Q: The target is a GFA family protein from Alphaproteobacteria: MSKIEGGCLCGSIRYTSDTDPVMVVNCYCENCRKNSGSTHSFNLGMPFGSVTVTGDTIATYVDTTGASGQPFNRHFCSNCGTHFRSEGPAYEGIEMIKGGTLDNPEPFAPVAHIWCEQKLSWVSVPEGAPTFPRNPQ

The starting design is a 79-residue minibinder: GLEELFDELVRRVLAIFRKVFRRRRGGRVTDEEMEAFVREVRRRARRVFDEYLAAGFHGYSLLQFQSLIFLHLNPWVLQ

Computed backbone of the complex, before any changes:
Amino acid sequence: MSKIEGGCLCGSIRYTSDTDPVMVVNCYCENCRKNSGSTHSFNLGMPFGSVTVTGDTIATYVDTTGASGQPFNRHFCSNCGTHFRSEGPAYEGIEMIKGGTLDNPEPFAPVAHIWCEQKLSWVSVPEGAPTFPRNPQ
Amino acid sequence: GLEELFDELVRRVLAIFRKVFRRRRGGRVTDEEMEAFVREVRRRARRVFDEYLAAGFHGYSLLQFQSLIFLHLNPWVLQ
């Protein structure tokens, strides 16, 4: 069982969990691209409430720009800007950890690639990997 | 074997989906309603699992199959 621990770039925020992720997924939608400053987001879906977070710099951006119009809370460090967690009603029961903030992300390779209709054309996904134009139905 | 893997996958996704099912109904869920929900989760999970196996995805880990099952069922659970 791989340990979940990580934090923001400056170290002001740390998190741990003794619980396994319920899913690991890459999302290529525009909101995830802009929020991450990357071509995609790399996410560990953790049971809601299973991640212990410490630090005084936790800030939240309430994102209502998604297709559903429902809020999606994007948590970040106000000192260094690192986004580390998100949650909202589209994934009720889950909180998403940004896998790039893990101390050891290597064991958590994503299997599924969602919102590929918005994926940049020069970004490759692993050959044969499950891909979805949007969320799976 | 594969049946043991499938049973474990269902158990893991139900650990989240039972809670969501209850919460969305204000906690007012009878044993009969929960049993019906569990049966439907299992039925839908079986279809997803079998479809990925038939498509040749035999070497996936527990977490990888769990991720696929969760992603496929979540929209229906939230209806």

A: Every structure and every effect on binding described here comes from computation, not from an experiment.

Q: The first variant puts glutamate in place of the binder's Leu71, which rests against the target's Met23, Val25 and Pro136. Is it predicted to bind less well than its parent, the starting design?

A: Yes, less well, so the parent stays. Glutamate still meets Met23 and Pro136 and forms a hydrogen bond with the target's Tyr91, but it loses Val25. Placing a charge in this hydrophobic patch probably costs more than the hydrogen bond repays.

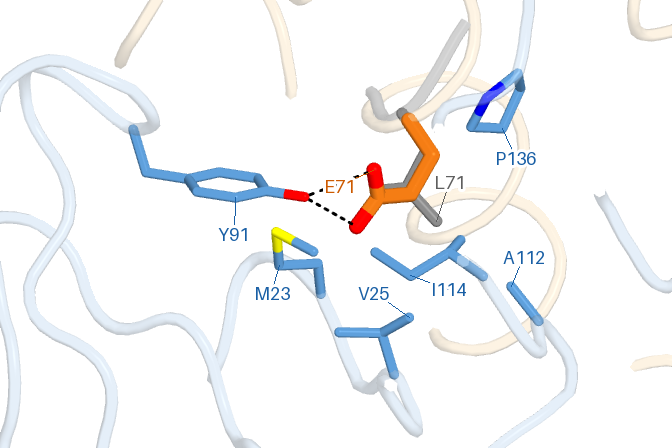
Glutamate (orange) in place of the binder's Leu71 (gray), with target residues including Met23, Val25, Tyr91 and Pro136 in blue. Here and below, any dashes link polar atoms that lie close in one sampled model; only those that persist from model to model count as bonds in the text.

Q: The binder's Leu63, in the third helix, touches the target's Pro21 and Val24. Does arginine in its place hurt or help binding?

A: It helps, by the prediction, and this variant becomes the parent. Arginine reaches a target loop, hydrogen bonding to the backbone of Pro107 and lying against Phe108. Its length and polar tip likely provide an anchor that leucine cannot.

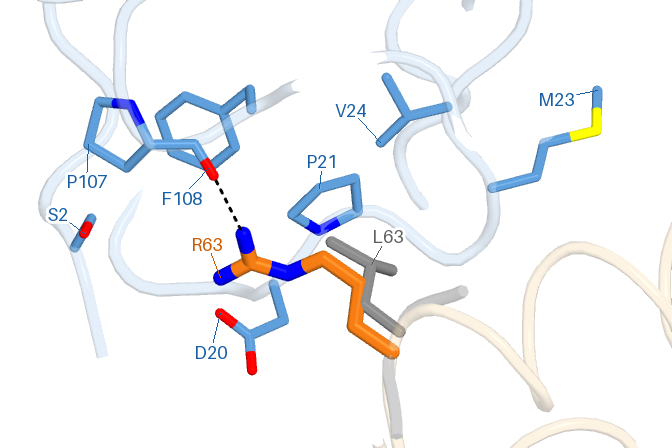
Arginine in place of Leu63, shown with the target's Asp20, Pro21, Val24, Pro107 and Phe108.

Q: The binder's Ser67 touches the target's Met23 and Val111 and hydrogen bonds to the backbone of its Val24. If I drop the variant with alanine there, do I miss a better binder?

A: No, drop it; predicted binding declines. Alanine keeps the nonpolar contacts, and its backbone bonds to that of the target's Val22, but the bond to Val24 is gone. The hydroxyl seems to help fasten the helix to this target strand.

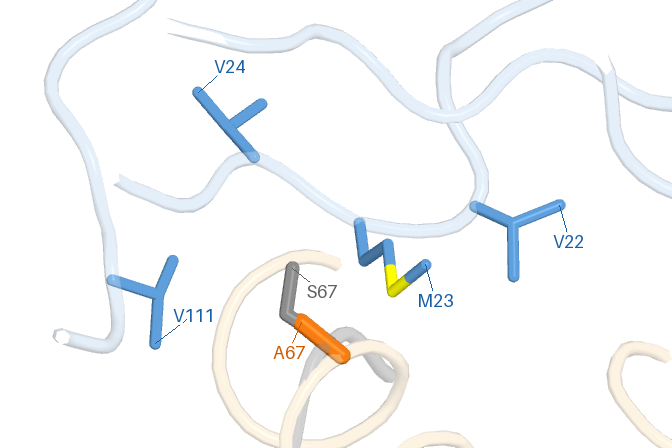
Alanine in place of Ser67, beside the target's Val22, Met23, Val24 and Val111.

Q: Next come valine in place of Ile16 and threonine in place of Ser67. Ile16, in the binder's first helix, contacts the target's Val22, Pro47, Gly93 and Ile94. Does this variant bind less well than the parent?

A: No, it is predicted to bind better, and both swaps carry forward. Valine keeps Pro47 and Gly93, while threonine preserves serine's contacts, including the hydrogen bond. The binder's Arg63 also gains the target's Val24. The helices may seat more snugly, but this variant cannot show which swap is responsible.

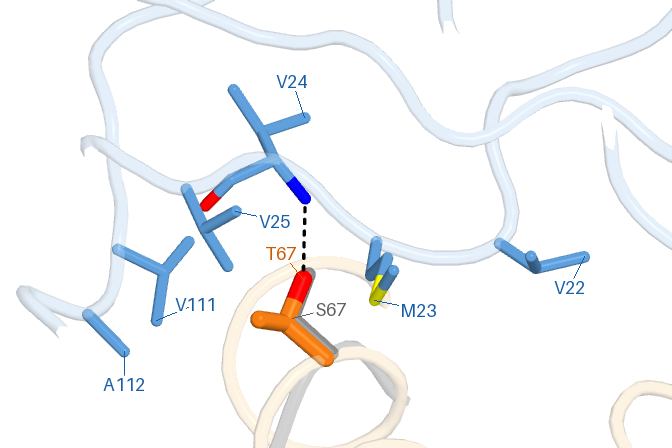
Threonine in place of Ser67, with the target's Val22, Met23, Val24 and Val111.

Q: The binder's Gln66 leans on the target's Val22. Say whether threonine in its place hurts or helps.

A: It helps predicted binding and joins the parent. Threonine touches the same Val22, so its own contacts don't explain the gain. Elsewhere, the binder's Val16 picks up the target's Val22 and Ile94, and the binder's Thr67 makes a backbone hydrogen bond with Val22. A shorter side chain may let its neighbours settle closer.

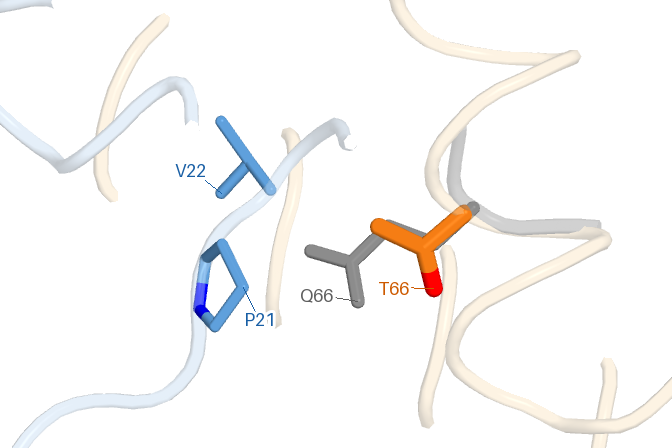
Threonine in place of Gln66, next to the target's Pro21 and Val22.

Q: Take valine in place of Phe70 with leucine in place of Pro75. The phenylalanine covers the target's Val22, Met23 and Ile94, and the proline only grazes its Pro136. Would skipping this pair mean missing a better binder?

A: No, modelled binding is about the same, and the parent stays. Valine hardly reaches the ring's former partners, while leucine meets the target's Gln137. A loss and a gain may cancel, or neither swap may matter much.

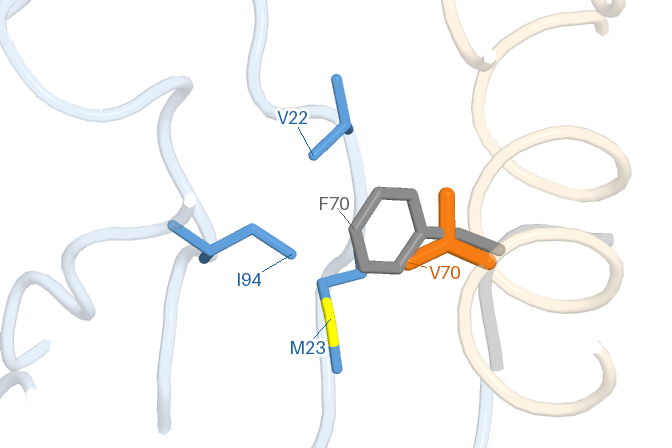
Valine in place of Phe70, with the target's Val22, Met23 and Ile94.

Q: The binder's Thr67 sits against the target's Met23 and Val111 and bonds to the backbone at its Val22 and Val24. With leucine there, does the variant bind less well than the parent?

A: Yes, far less well in the prediction. Leucine touches Val22, Val24 and Val111 but loses the hydrogen bonds. The binder shifts on the target, and its Arg12 loses a salt bridge to the target's Asp20. This spot appears too tight for a bulky side chain.

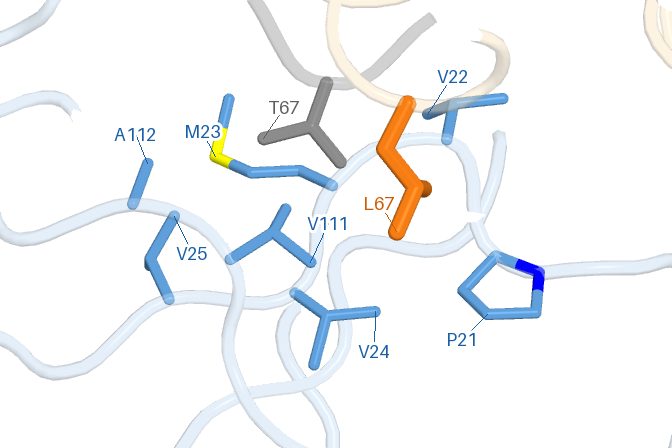
Leucine in place of Thr67, with target residues Pro21 through Val25, Val111 and Ala112.

Q: And does serine in place of that same Thr67 hurt or help?

A: Neither, as computed, so threonine stays. Serine makes the same contacts and hydrogen bonds, suggesting that a small side chain with a hydroxyl matters more than threonine's methyl group. It also hints that the binder's Val16 contributes to the earlier paired gain, though the parent now differs at position 66.

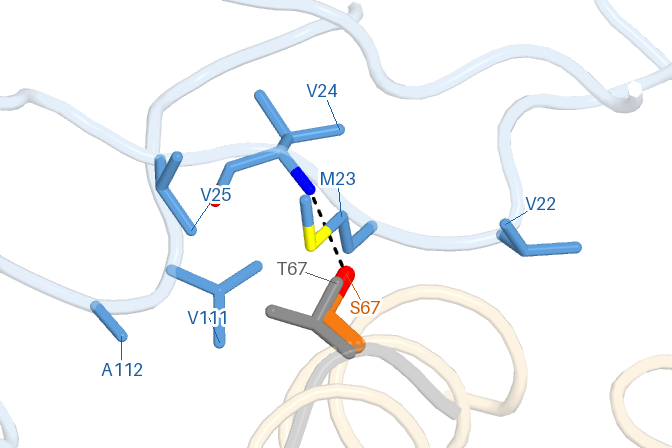
Serine in place of Thr67, alongside the target's Val22, Met23, Val24 and Val111.

Q: The binder's Asn74 hydrogen bonds to the backbone of the target's Ala90. If I leave out phenylalanine in its place, do I miss a better binder?

A: No, it is expected to bind about the same, and asparagine stays. The ring gives up the hydrogen bond and lies against the target's Tyr91, Glu92 and Ile94, while the binder's Leu78 loses Ala90. The new packing may simply offset the losses.

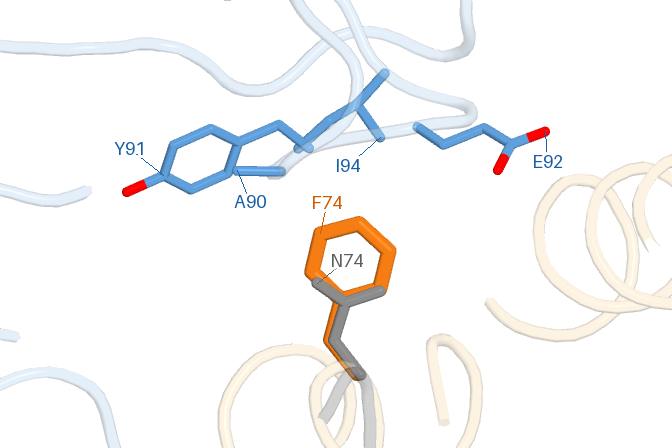
Phenylalanine in place of Asn74, near the target's Ala90, Tyr91, Glu92 and Ile94.

Q: Now valine replaces Arg63 and alanine replaces Leu68. In the current parent, the arginine forms a salt bridge with the target's Asp20 and contacts its Val24, Pro107 and Phe108. The leucine touches the target's Val111 and Pro130. Does this variant bind less well?

A: Yes, predicted binding is far weaker. Valine only brushes the target, and alanine makes no lasting contact. The binder's Phe57 also loses Pro130. Both new side chains are probably too short to span the interface, though their shares of the loss cannot be separated.

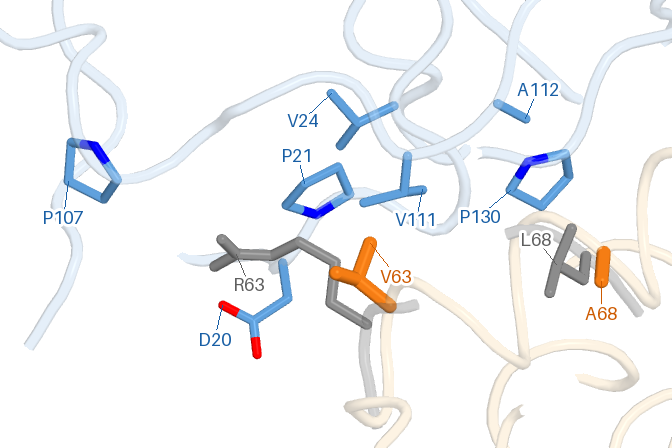
Valine in place of Arg63 and alanine in place of Leu68, with the target's Asp20, Val24, Pro107, Val111 and Pro130.

Q: Consider methionine in place of Thr67 with valine in place of His72. The threonine bonds to the target's strand, and the histidine rests on the target's Phe132 and Pro136. Does the pair hurt or help?

A: It hurts predicted binding greatly. Methionine spreads over the target's Pro21 through Val24 and Val111 without the hydrogen bonds, and the binder's Arg12 loses its salt bridge. Valine still touches Phe132 and Pro136. Crowding at position 67 would fit the leucine result, but either swap could contribute.

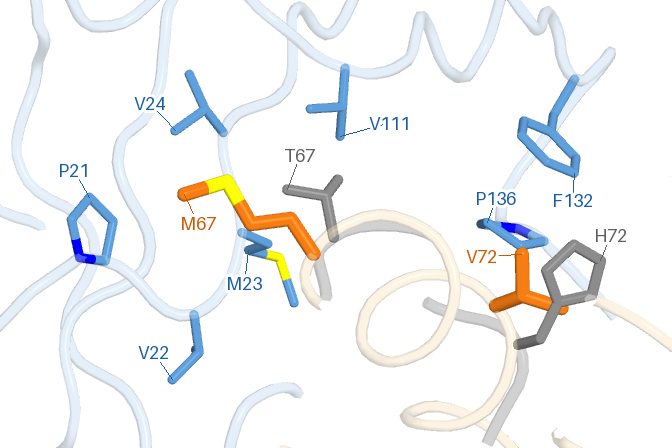
Methionine in place of Thr67 and valine in place of His72, with the target's Pro21 through Val24, Val111, Phe132 and Pro136.

Q: What about leucine in place of Asn74, the residue that bonds to the target's Ala90? Would dropping it cost me a better binder?

A: No, computed binding is about level, and the parent stays. Leucine trades the hydrogen bond for contact with the target's Tyr91. Together with the phenylalanine result, this suggests the bond is dispensable, at least when a nonpolar contact replaces it.

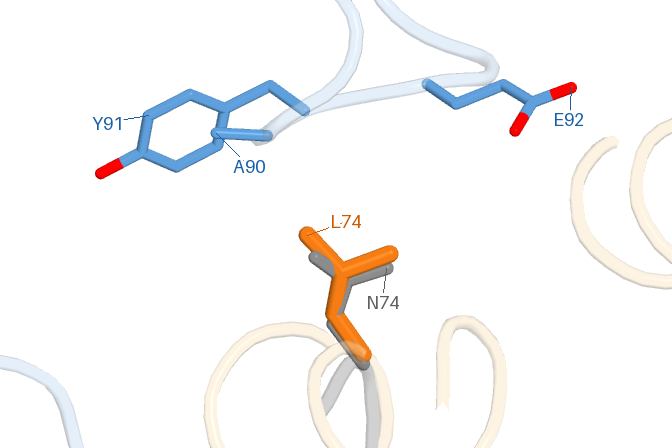
Leucine in place of Asn74, beside the target's Ala90, Tyr91 and Glu92.

Q: Here valine in place of His72 comes alone, at the contact with the target's Phe132 and Pro136. Does it bind less well than the parent?

A: Yes, it is predicted to bind less well. Here valine loses Phe132 and only skims the target's Pro136 and Gln137. Histidine's flat ring probably offers reach and a packing surface that a short, branched side chain lacks.

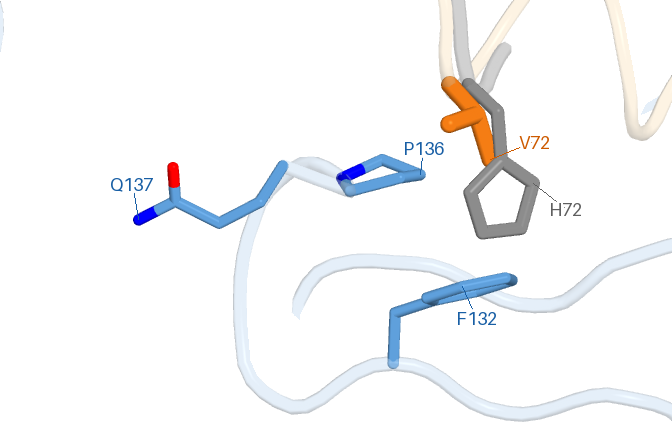
Valine in place of His72, with the target's Phe132, Pro136 and Gln137.

Q: Arg24, in the binder's first helix, forms a salt bridge with the target's Glu92. Say whether tyrosine in its place hurts or helps.

A: It hurts modelled binding. Tyrosine finds no stable partner on the target. The likely cost is the lost charge pairing, since a neutral ring cannot complement the acidic Glu92 as arginine does.

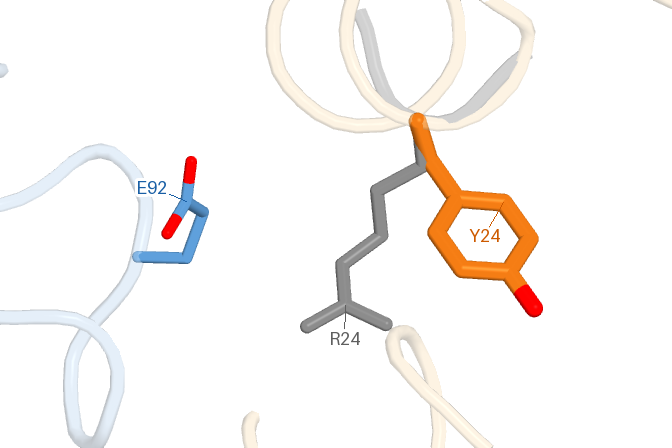
Tyrosine in place of Arg24, shown with the target's Glu92.

Q: Another variant has leucine in place of Val16 and arginine in place of His72. The valine touches the target's Val22, Pro47, Gly93 and Ile94, and the histidine its Phe132 and Pro136. If I set this one aside, do I miss a better binder?

A: No, set it aside; predicted binding falls steeply. Leucine keeps Val22 and Ile94 but loses Pro47 and Gly93, and arginine keeps only Phe132. Both may fit their patches poorly despite being longer, but neither swap is isolated.

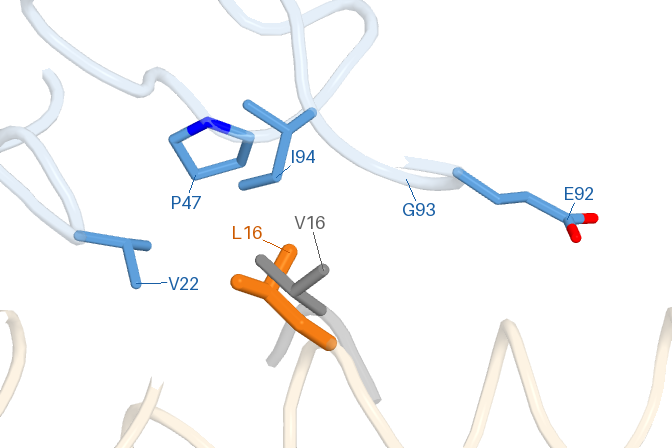
Leucine in place of Val16, among the target's Val22, Pro47, Glu92, Gly93 and Ile94.

Q: With only tyrosine in place of Val16, facing that same patch, does the variant bind less well than the parent?

A: Yes, far less well, as modelled. Tyrosine hydrogen bonds to the backbone of the target's Glu92 and touches its Gly93 and Ile94, but loses Val22 and Pro47. The binder's Val20 and Asn74 also lose their hold on the target. The large ring probably wedges the surfaces apart where valine fits.

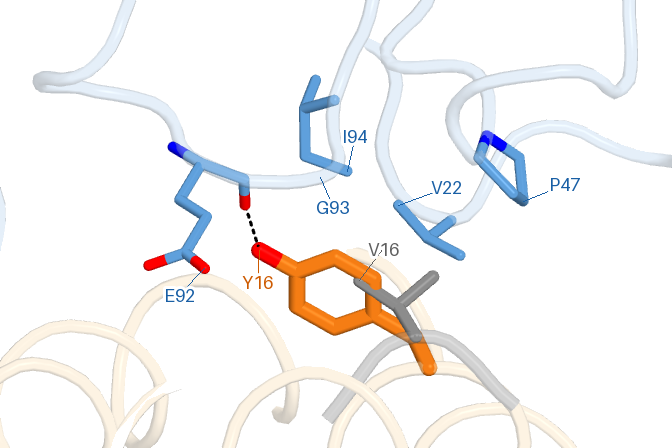
Tyrosine in place of Val16, with the target's Val22, Pro47, Glu92, Gly93 and Ile94.

Q: Take glutamine in place of Phe57 with lysine in place of Arg63. The phenylalanine, in a binder loop, lies on the target's Pro130, and the arginine engages the target's Asp20, Val24, Pro107 and Phe108. Do they hurt or help?

A: They hurt predicted binding. Glutamine has no persistent contact, and lysine retains only the hydrogen bond to Pro107. Positive charge alone may not substitute for arginine's broad tip, although the missing aromatic ring could also explain the decline.

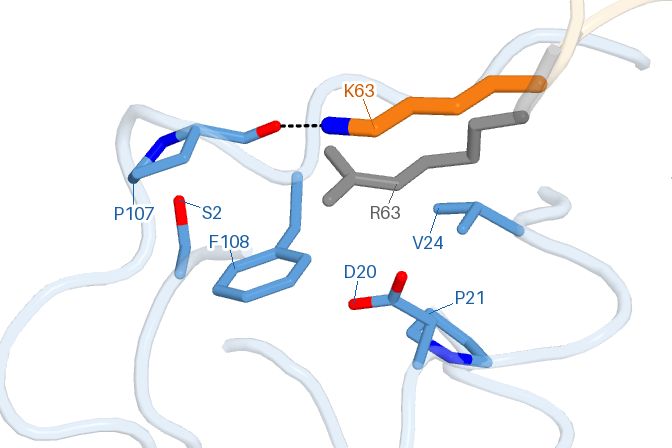
Lysine in place of Arg63, near the target's Asp20, Val24, Pro107 and Phe108.

Q: The binder's Pro75 makes only glancing contact with the target's Pro136. Would passing over asparagine there mean missing a better binder?

A: No, expected binding is about the same, so proline stays. Asparagine adds a hydrogen bond to the backbone of Pro136. Such a bond at the rim of an interface may gain little, because water can satisfy the same groups.

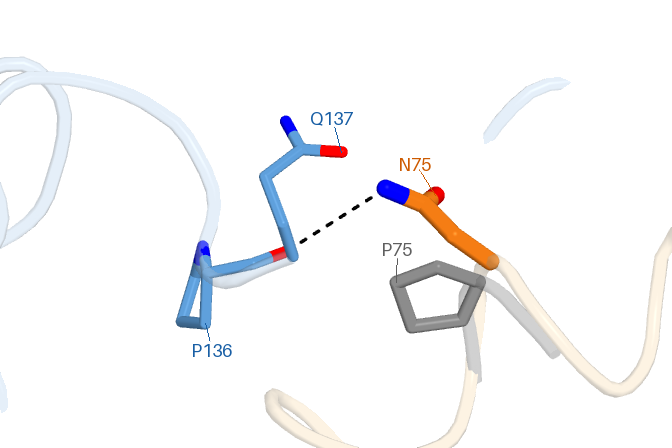
Asparagine in place of Pro75, beside the target's Pro136 and Gln137.

Q: Now histidine replaces Arg24, which pairs with the target's Glu92, and leucine replaces Arg63, which links the target's Asp20 and its Pro107 loop. Does this variant bind less well than the parent?

A: Yes, the prediction is weaker binding. Histidine makes a hydrogen bond to Glu92 instead of a salt bridge. Leucine lies along the target's Pro21 through Val24, giving up Asp20 and the loop. Both swaps plausibly contribute, since the single swaps at these positions also favor arginine.

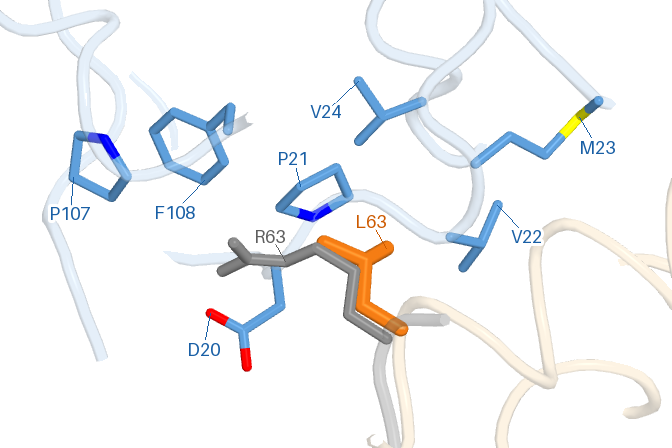
Leucine in place of Arg63, with the target's Asp20 through Val24, Pro107 and Phe108.

Q: Which design ranks best overall?

A: The current parent, which is predicted to bind far better than the start and has a confidently modelled interface. It carries valine in place of Ile16, arginine in place of Leu63, and threonine in place of both Gln66 and Ser67.

Its sequence is: GLEELFDELVRRVLAVFRKVFRRRRGGRVTDEEMEAFVREVRRRARRVFDEYLAAGFHGYSLRQFTTLIFLHLNPWVLQ

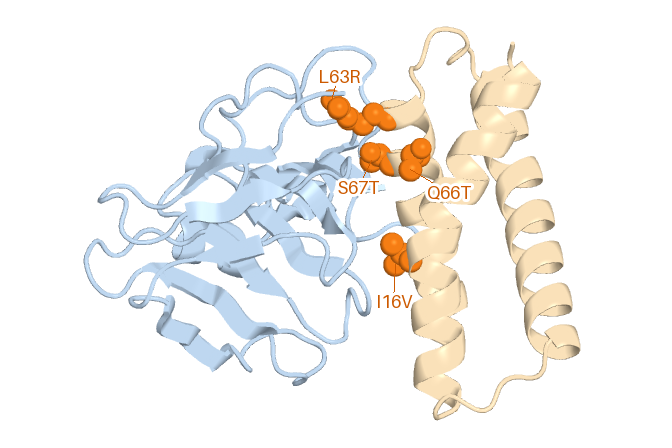
The whole final complex, with the target pale blue, the binder pale orange and the side chains that differ from the start as orange spheres.

Q: What does this target want from a binder?

A: The predictions favor a third helix held close to the target's strand from Val22 to Val25. On the binder, position 67 wants a small side chain with a hydroxyl, threonine or serine, and position 66 does better with threonine than glutamine. Leucine suits the hydrophobic patch facing position 71, and histidine at 72 reaches the target's Phe132 and Pro136. In the first helix, compact valine suits position 16. The binder's Phe57 and Leu68 cover the target's Pro130 and look worth keeping, though that evidence comes only from paired swaps.

Around this core, the predictions favor arginine at binder position 63, for the target's Asp20 and Pro107 loop, and at binder position 24, for the target's Glu92. Binder positions 74 and 75 tolerate the swaps tried, but new contacts there bring no predicted gain. The changes to avoid in the binder are bulk at 16 or 67, loss of the hydroxyl at 67, a negative charge at 71, a short side chain at 72, and giving up either arginine.